# A nanobody against a UspA domain-containing protein, one substitution set at a time

Target: UspA domain-containing protein from Aquificota (possibly one domain of it): MVKIQKILVNIDLTTSAVKAVEWGKTLASLSNAELILFYDMEEVKSVGDYANLFAFPVEVDLEEKTKEKVKKALERYLKDFEGKFKYEFFCCGKDNLSKYIQENNVDLAILSEKYMSAVSKISCPVLITK

Starting nanobody, numbered sequentially along the chain: QVQLQESGGGLVMTGGSLRLSCAVSGRTSSLNAMAWFRQAPGKEREFVSGMMLSDGRTYSADSVKDRFTISRDKTKNTVYLQMNSLKPEDTAVYYCAAEPDLDWEFLPYPLLYDYWGQGTQVTVSS

Here is the predicted structure of the unmutated complex.
């Protein structure tokens, strides 16, 4: 019998992230698992072209601003979730998703379809949301 | 407290032009950013063009930057999307979005916008 204690959702700031979070909440509730909301800034920057957006100096570290914006954007979708959840943010580096999953014994990962290419490196079962 | 209504959609031939309008009502003085997004059937909603209302800076997705222009009429509380040289792949429902607290770096990200219109259909035929 498979024991599910940690469910990870790979998130970004696009609308596909909402469906992935909703599936994660449902499965975490059914299994009494912790929900891990994983955000890798390196993976998400390809969704929007940051090069043109950085023409002006920022007053605060972009990494810190991104963490606050992600939490604010997702709080409305997490208000009805009564289980345990946490955010995991990564700024830089390669393969942070697959390394995190292996190092933290994640039991199930939930990715939107655009992250399908990451599946080959992931050591646990993966649910792809469309 | 903010309401957005798109208009100006319709059917147009390849190579043609359309101008979309987004009428903004309610507490419009609190808004900091406005943007156009689009969604084709079976696809994710994607960023088209956006504007910082405080200083007028604009940014457009690479796929449309030479053809589409966002502009604003402050006196009418209206934002426009001028679409030129339209292609069949531009066919989608176009949405106007607005946000009171958005930094320039986050302009293209749809989850950061609290206010959305209902959308207007644009169909480009060959």

Every structure and every outcome below was computed, not measured, so whether any of these designs really binds is unknown.

## Leu102→Ile and Asp103→Glu

Both substitutions sit in CDR3 of the nanobody. Together they are favored by the calculation over the starting design. Asp103 forms a salt bridge with target Lys65; Glu103 forms one with target Lys69 instead. Leu102 has no steady partner, and Ile102 only grazes Lys69. Tyr109 also gains contact with target Phe54, while Glu44 in the framework stops touching Ser16. Position 103 stays acidic opposite lysines, which probably matters, but the two changes aren't separated. Both carry forward.

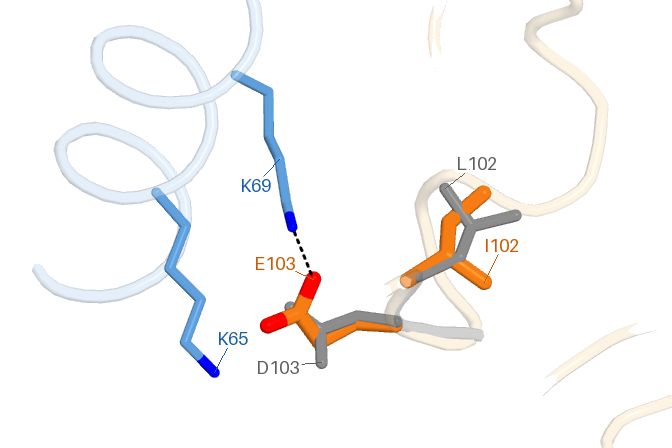
Close-up of Leu102→Ile and Asp103→Glu near target Lys65 and Lys69, with the old side chains in gray, the new ones in orange and the target's residues in blue. In every panel, a dashed line is a polar contact in that particular model; the text counts only contacts that most of the models share.

## Tyr109→Phe, Leu111→Phe and Asp114→Glu

These three are also in CDR3. The design comes out ahead of the running best in the prediction. Leu111 touches target Leu13, Thr14, Thr15 and Val18. Phe111 reaches Ile11, Leu13, Ala17, Val18, Ala73, Leu74 and Tyr77, keeps its backbone-to-backbone hydrogen bond with Leu13, and adds one from its backbone to Tyr77. Phe109 keeps Leu13 and Tyr50 but trades Phe54 for Val47, and Glu114 now lies against Arg76. The binder also shifts, bringing Glu99 into a salt bridge with Arg76. A larger nonpolar ring at 111 plausibly suits that greasy patch, though the gain belongs to the set. All three carry forward.

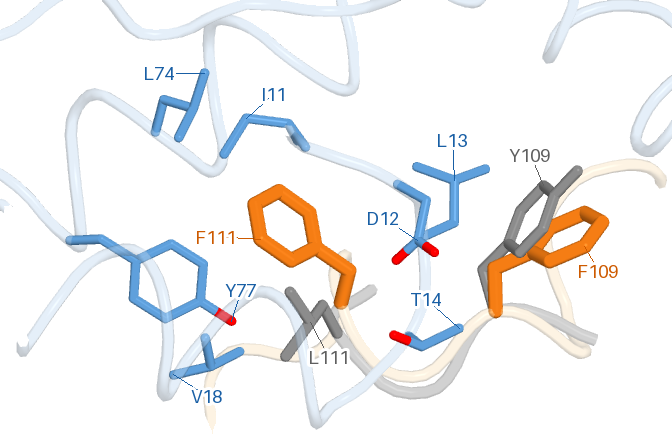
Close-up of Tyr109→Phe and Leu111→Phe, with target Ile11, Leu13, Val18, Leu74 and Tyr77 among the residues drawn.

## Glu99→Gln and Glu105→Asp

Two acidic CDR3 residues change here: one loses its charge, the other is shortened. The design ranks far lower than the running best, and the calculation can't settle on a reliable placement for it. Before the change, Glu99 pairs with target Arg76, while Glu105 pairs with Lys65 and touches Phe56. Uncharged Gln can't form a salt bridge, which may be part of the problem, but the shorter Asp105 could contribute too. Neither is kept.

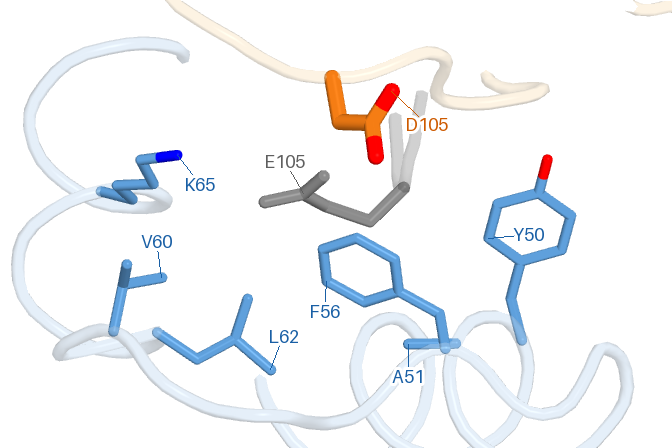
Close-up of Glu105→Asp, with the variant laid onto the earlier design's pose, near target Phe56, Leu62 and Lys65.

## Glu99→Asp and Glu105→Tyr

The same two positions get a different pair: a shorter acid at 99 and an aromatic at 105. This time the modelled interaction gets stronger. Asp99 forms a salt bridge with target Lys69 rather than Arg76. Tyr105 gives up Phe56 and the Lys65 salt bridge, and settles against Val47 and Leu62. Elsewhere, Trp104 gains Ala51, Phe111 gains Val21 and Leu112 gains Val70, while Asp101 and Glu103 lose their salt bridges with Lys69. An aromatic side chain is a natural match for Val47 and Leu62, so that may be where the benefit lies. Both substitutions join the running best.

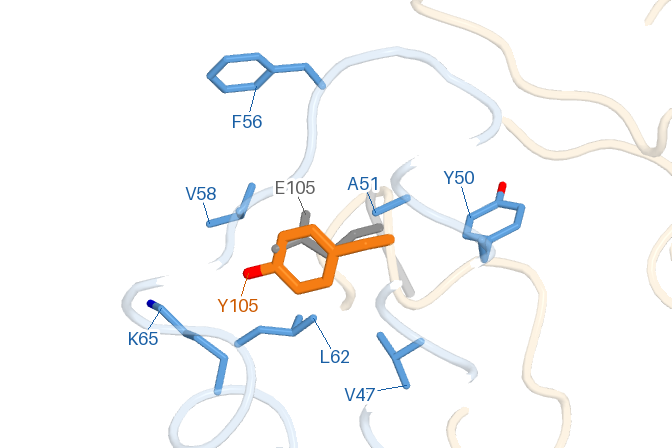
Close-up of Glu105→Tyr, with target Val47, Phe56, Leu62 and Lys65 among the residues drawn.

## Tyr105→Phe, Pro108→Met and Tyr113→His

All three positions are in CDR3. The design comes out behind the running best in the prediction, though not drastically. Phe105 keeps target Leu62 but swaps Val47 for Phe56. Met108 touches Tyr50 just as Pro108 does, and His113 grazes Arg76 and Tyr77 just as Tyr113 does. Glu103 gains a salt bridge with Lys65, while Trp104 loses Ala51. These mixed contacts don't clearly explain the drop. None of the three is kept.

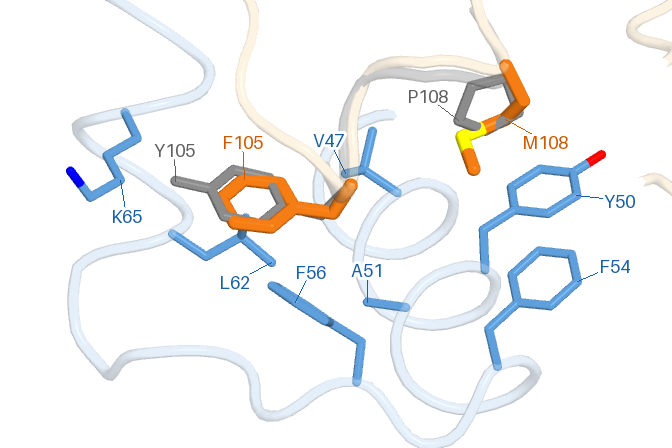
Close-up of Tyr105→Phe and Pro108→Met, with target Val47, Tyr50, Phe56 and Leu62 among the residues drawn.

## Tyr59→Lys and Pro110→Ile

Position 59 is in CDR2 and position 110 in CDR3. The pair is strongly disfavored by the calculation. Tyr59 rests against target Phe54; Lys59 instead makes a side-chain hydrogen bond to the backbone of Leu53. Ile110 keeps Pro110's contact with Thr14 and adds Thr15. The binder shifts, and Glu44 loses its contact with Thr14 and its hydrogen bonds to the backbone of Thr15 and Ser16. Losing an aromatic partner for Phe54 may hurt, but Ile110 can't be ruled out as the cause. The running best stands.

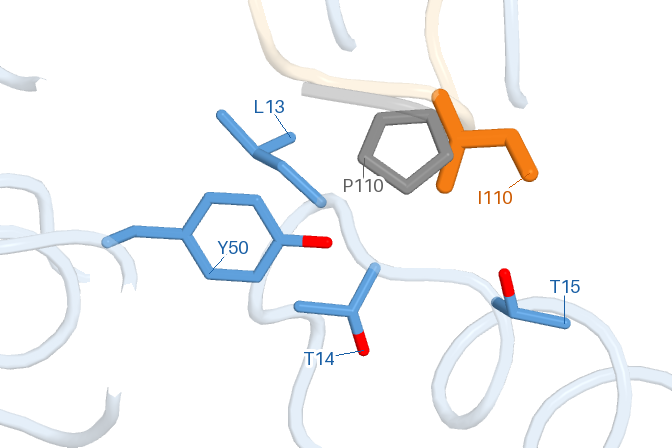
Close-up of Pro110→Ile near target Leu13, Thr14, Thr15 and Tyr50.

## Asp99→Gln, Trp104→Phe and Pro110→Thr

These CDR3 substitutions remove a charge, shrink an aromatic and replace a proline. The design ranks much lower, with no dependable placement on the target. In the running best, Asp99 pairs with target Lys69, Trp104 covers Ala51, Phe54 and Phe56, and Pro110 touches Thr14. Gln can't replace a salt bridge, and Phe offers less surface than Trp, so either loss could matter. All three are dropped.

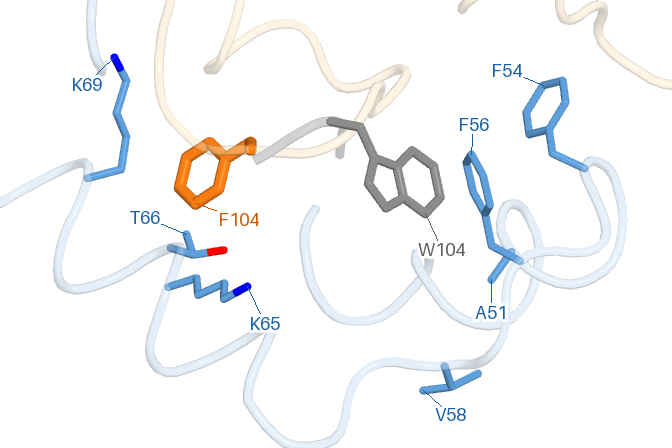
Close-up of Trp104→Phe, with target Ala51, Phe54 and Phe56 among the residues drawn.

## Pro108→Trp, Phe109→Leu and Pro110→Ile

Three neighbors in CDR3 change at once. The modelled interaction gets far weaker, and the binder takes up a different pose. Trp108 leaves target Tyr50 for Val47. Leu109 keeps Val47 and gains Leu62 but loses Leu13, while Ile110 still touches Thr14. With the whole pose altered, these local contacts can't say which substitution is responsible. The running best is unchanged.

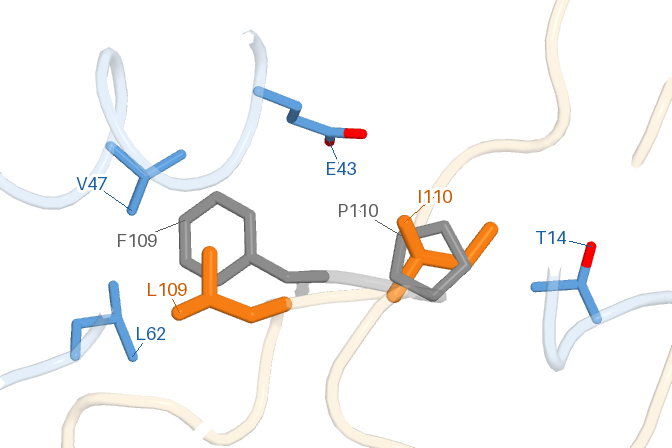
Close-up of Phe109→Leu and Pro110→Ile, with the old binder laid onto the new pose, near target Thr14, Glu43, Val47 and Leu62.

## Asp101→Lys and Phe109→Leu

Here a CDR3 acid becomes a base, alongside the same Leu at 109. The prediction puts this design far behind, and its placement is unreliable. Asp101 makes a salt bridge with target Lys72 and a hydrogen bond from its backbone to Lys69; Phe109 touches Leu13 and Val47. A lysine at 101 would bring positive charge toward positive charge, a likely handicap, though Leu109 may add its own. Neither is adopted.

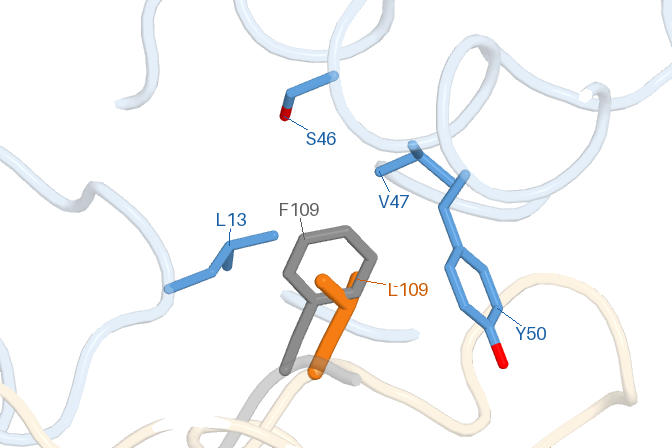
Close-up of Phe109→Leu, with the variant laid onto the earlier design's pose, near target Leu13, Ser46, Val47 and Tyr50.

## Leu107→Phe and Phe111→Tyr

One CDR3 residue gains a ring, and another gains a hydroxyl. The calculation strongly disfavors the pair. Phe107 lies against target Tyr50, which Leu107 only grazes. Tyr111, however, loses Ile11, Ala17, Val21 and Ala73, along with the backbone-to-backbone hydrogen bond to Leu13. Its other backbone hydrogen bond moves from Tyr77 to Arg76. A polar hydroxyl probably fits poorly among those nonpolar side chains. Both substitutions are set aside.

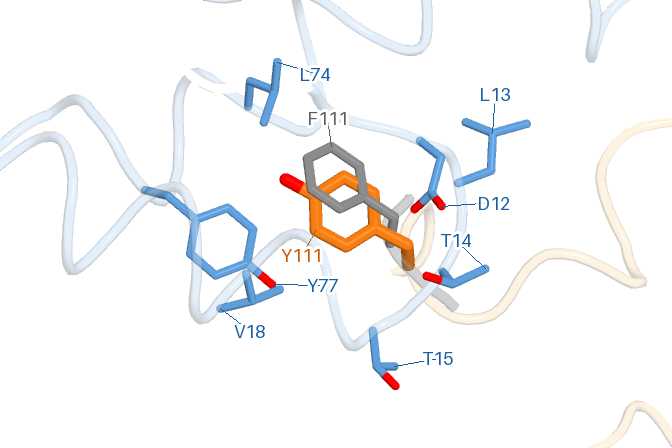
Close-up of Phe111→Tyr, with target Leu13, Thr14, Val18, Leu74 and Tyr77 among the residues drawn.

## Asp101→Ile and Phe111→Met

Both CDR3 replacements are nonpolar. The design ranks far below the running best. Ile101 still touches target Lys72 but loses the salt bridge, as well as the backbone hydrogen bond to Lys69. Met111 retains most of Phe111's neighbors, including Ile11, Leu13 and Leu74, but misses Val21 and Ala73. The lost charge pairing at 101 is a plausible factor, though the loss of the ring at 111 may be another. Neither goes forward.

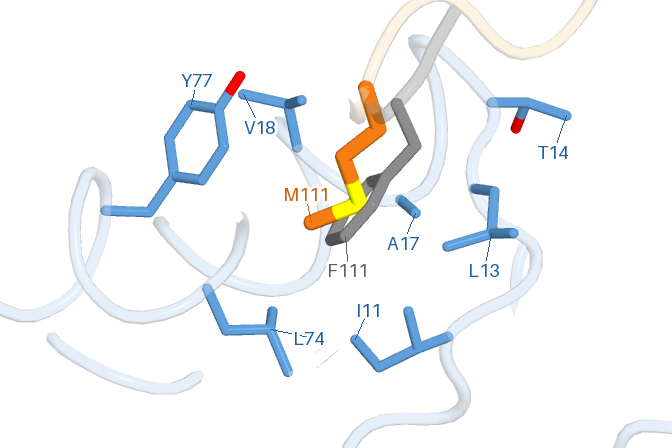
Close-up of Phe111→Met, with target Ile11, Leu13, Val18, Leu74 and Tyr77 among the residues drawn.

## Tyr59→Trp and Phe106→Tyr

This design pairs a CDR2 aromatic swap with a CDR3 one. The prediction barely moves: it ranks about level with the running best. Trp59 rests against target Phe54, as Tyr59 does. Tyr106 keeps Val47, Lys65, Thr66 and Lys69, and adds hydrogen bonds to Thr66, including its backbone. Meanwhile Asp99 loses its salt bridge with Lys69, although Asp101 and Glu103 gain salt bridges there. Keeping both positions aromatic may be why little changes. With no gain, the running best stays as it is.

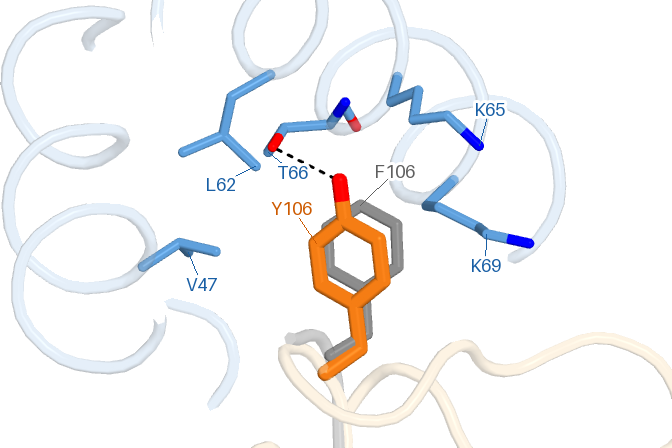
Close-up of Phe106→Tyr near target Val47, Leu62, Lys65, Thr66 and Lys69.

## Tyr59→Glu and Pro110→Asn

An acid goes into CDR2 and a polar amide into CDR3. This design falls far behind in the prediction, with no trustworthy placement. Tyr59's contact with target Phe54 and Pro110's with Thr14 are the ones at stake. A charged, non-aromatic Glu is a poor match for Phe54, which may contribute, but Asn110 is not tested alone. Both are rejected.

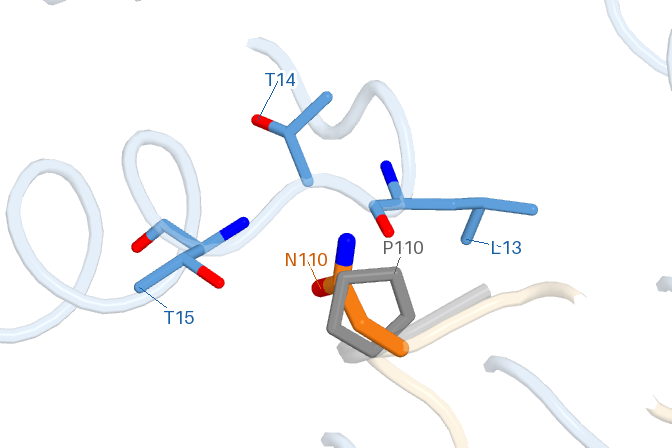
Close-up of Pro110→Asn, with the variant laid onto the earlier design's pose, near target Leu13, Thr14 and Thr15.

## Pro110→Leu and Glu114→Asp

Both positions are in CDR3, and the acid at 114 keeps its charge but becomes shorter. The modelled interaction gets much weaker. Leu110 still touches target Thr14, but Asp114 leaves Arg76 and only grazes Lys72. The binder shifts, Glu44 loses its contacts with Thr14, Thr15 and Ser16, and the binder's Asp62 ends up near the target's Asp49, where like charges repel. The shorter reach of Asp114 may play a part, but the pair isn't separated. Neither is kept.

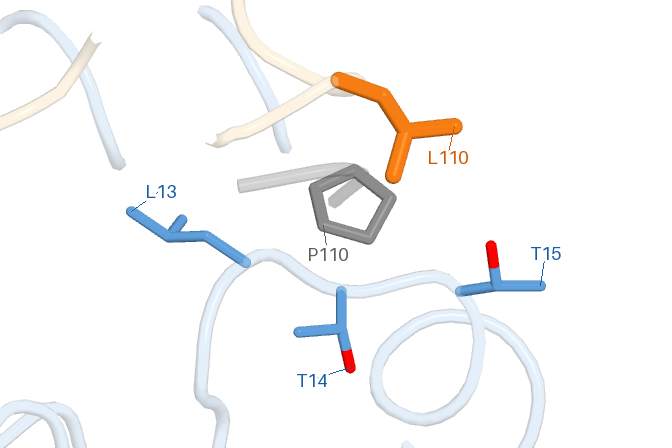
Close-up of Pro110→Leu near target Leu13, Thr14 and Thr15.

## Tyr59→Lys and Phe111→Tyr

Two substitutions already seen in other company now appear together. The calculation rates the design far lower and finds no reliable pose. At stake are Tyr59's contact with target Phe54 and Phe111's broad nonpolar contacts from Ile11 to Tyr77. Both replacements put polarity where the partners are largely nonpolar, a plausible shared weakness. The running best holds.

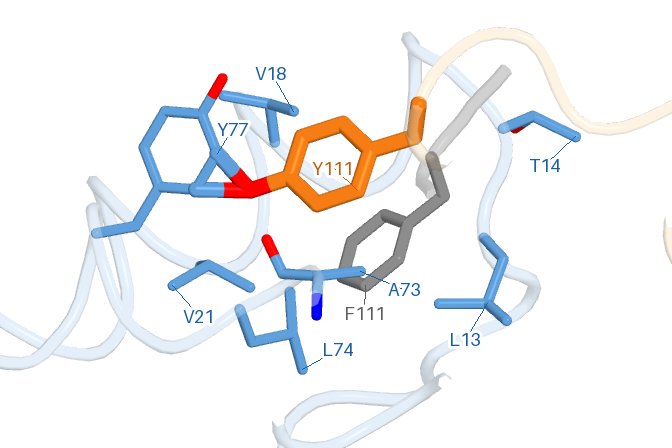
Close-up of Phe111→Tyr, with target Leu13, Val18, Val21, Leu74 and Tyr77 among the residues drawn.

## Asp99→Thr, Phe109→Thr and Tyr113→Trp

All three are CDR3 positions. The design is strongly disfavored by the calculation. Thr99 has no steady partner, so the salt bridge with target Lys69 is gone from that position. Thr109 keeps Leu13 but loses Val47, and Trp113 grazes Arg76 and Tyr77 as Tyr113 does. New salt bridges from Glu103 to Lys69 and Glu114 to Arg76 don't rescue the ranking. Small, uncharged Thr likely can't do the work of either Asp99 or Phe109. None of the three is kept.

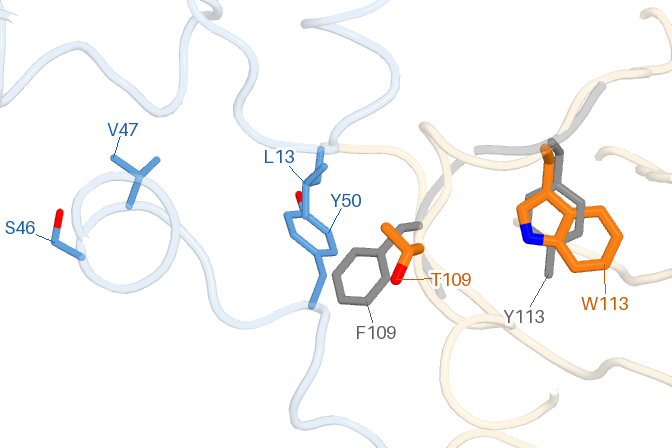
Close-up of Phe109→Thr and Tyr113→Trp near target Leu13, Ser46, Val47 and Tyr50.

## The overall best design

The best-ranked design carries Glu99→Asp, Leu102→Ile, Asp103→Glu, Glu105→Tyr, Tyr109→Phe, Leu111→Phe and Asp114→Glu. It is predicted to be far better than the start.

Final sequence: QVQLQESGGGLVMTGGSLRLSCAVSGRTSSLNAMAWFRQAPGKEREFVSGMMLSDGRTYSADSVKDRFTISRDKTKNTVYLQMNSLKPEDTAVYYCAADPDIEWYFLPFPFLYEYWGQGTQVTVSS

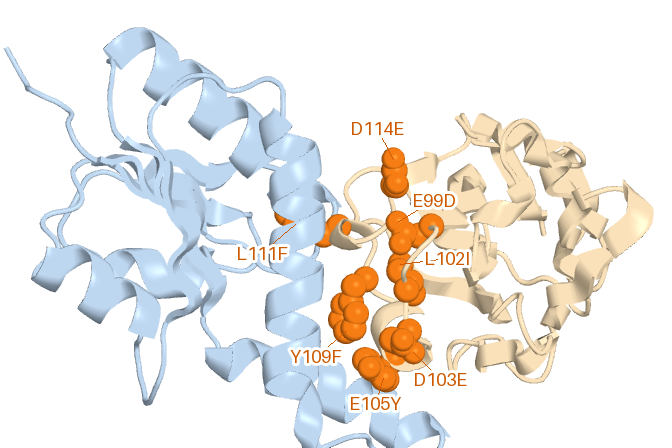
The whole final complex, with the target in pale blue, the binder in pale orange and the side chains that differ from the start as orange spheres.

## What this target wants from a binder

The predictions favor a large, nonpolar aromatic at 111, set among target Ile11, Leu13, Val18, Leu74 and Tyr77. Tyr and Met both fall far behind there, though always alongside other substitutions. Phe109, against Leu13 and Val47, looks similar: designs with Leu or Thr there rank far lower. Trp104 covers Ala51, Phe54 and Phe56, and the one design with Phe there does badly.

Around the target's Lys69, Lys72 and Arg76, the predictions favor acids: Asp at 99 and 101, and Glu at 114. Avoid neutral residues at 99 and 101, and a positive charge at 101. Length may matter too, since a design with Asp114 ranks far lower.

At 59, facing Phe54, keep an aromatic: Trp comes out about level, while designs with Lys or Glu drop sharply. Position 106 seems to accept Phe or Tyr, and Tyr105 is the best choice seen at its position. Pro110 is best left alone, because every design that replaces it ranks far lower, though never with that change by itself. Positions 107, 108 and 113 remain open questions, as no trial isolates them.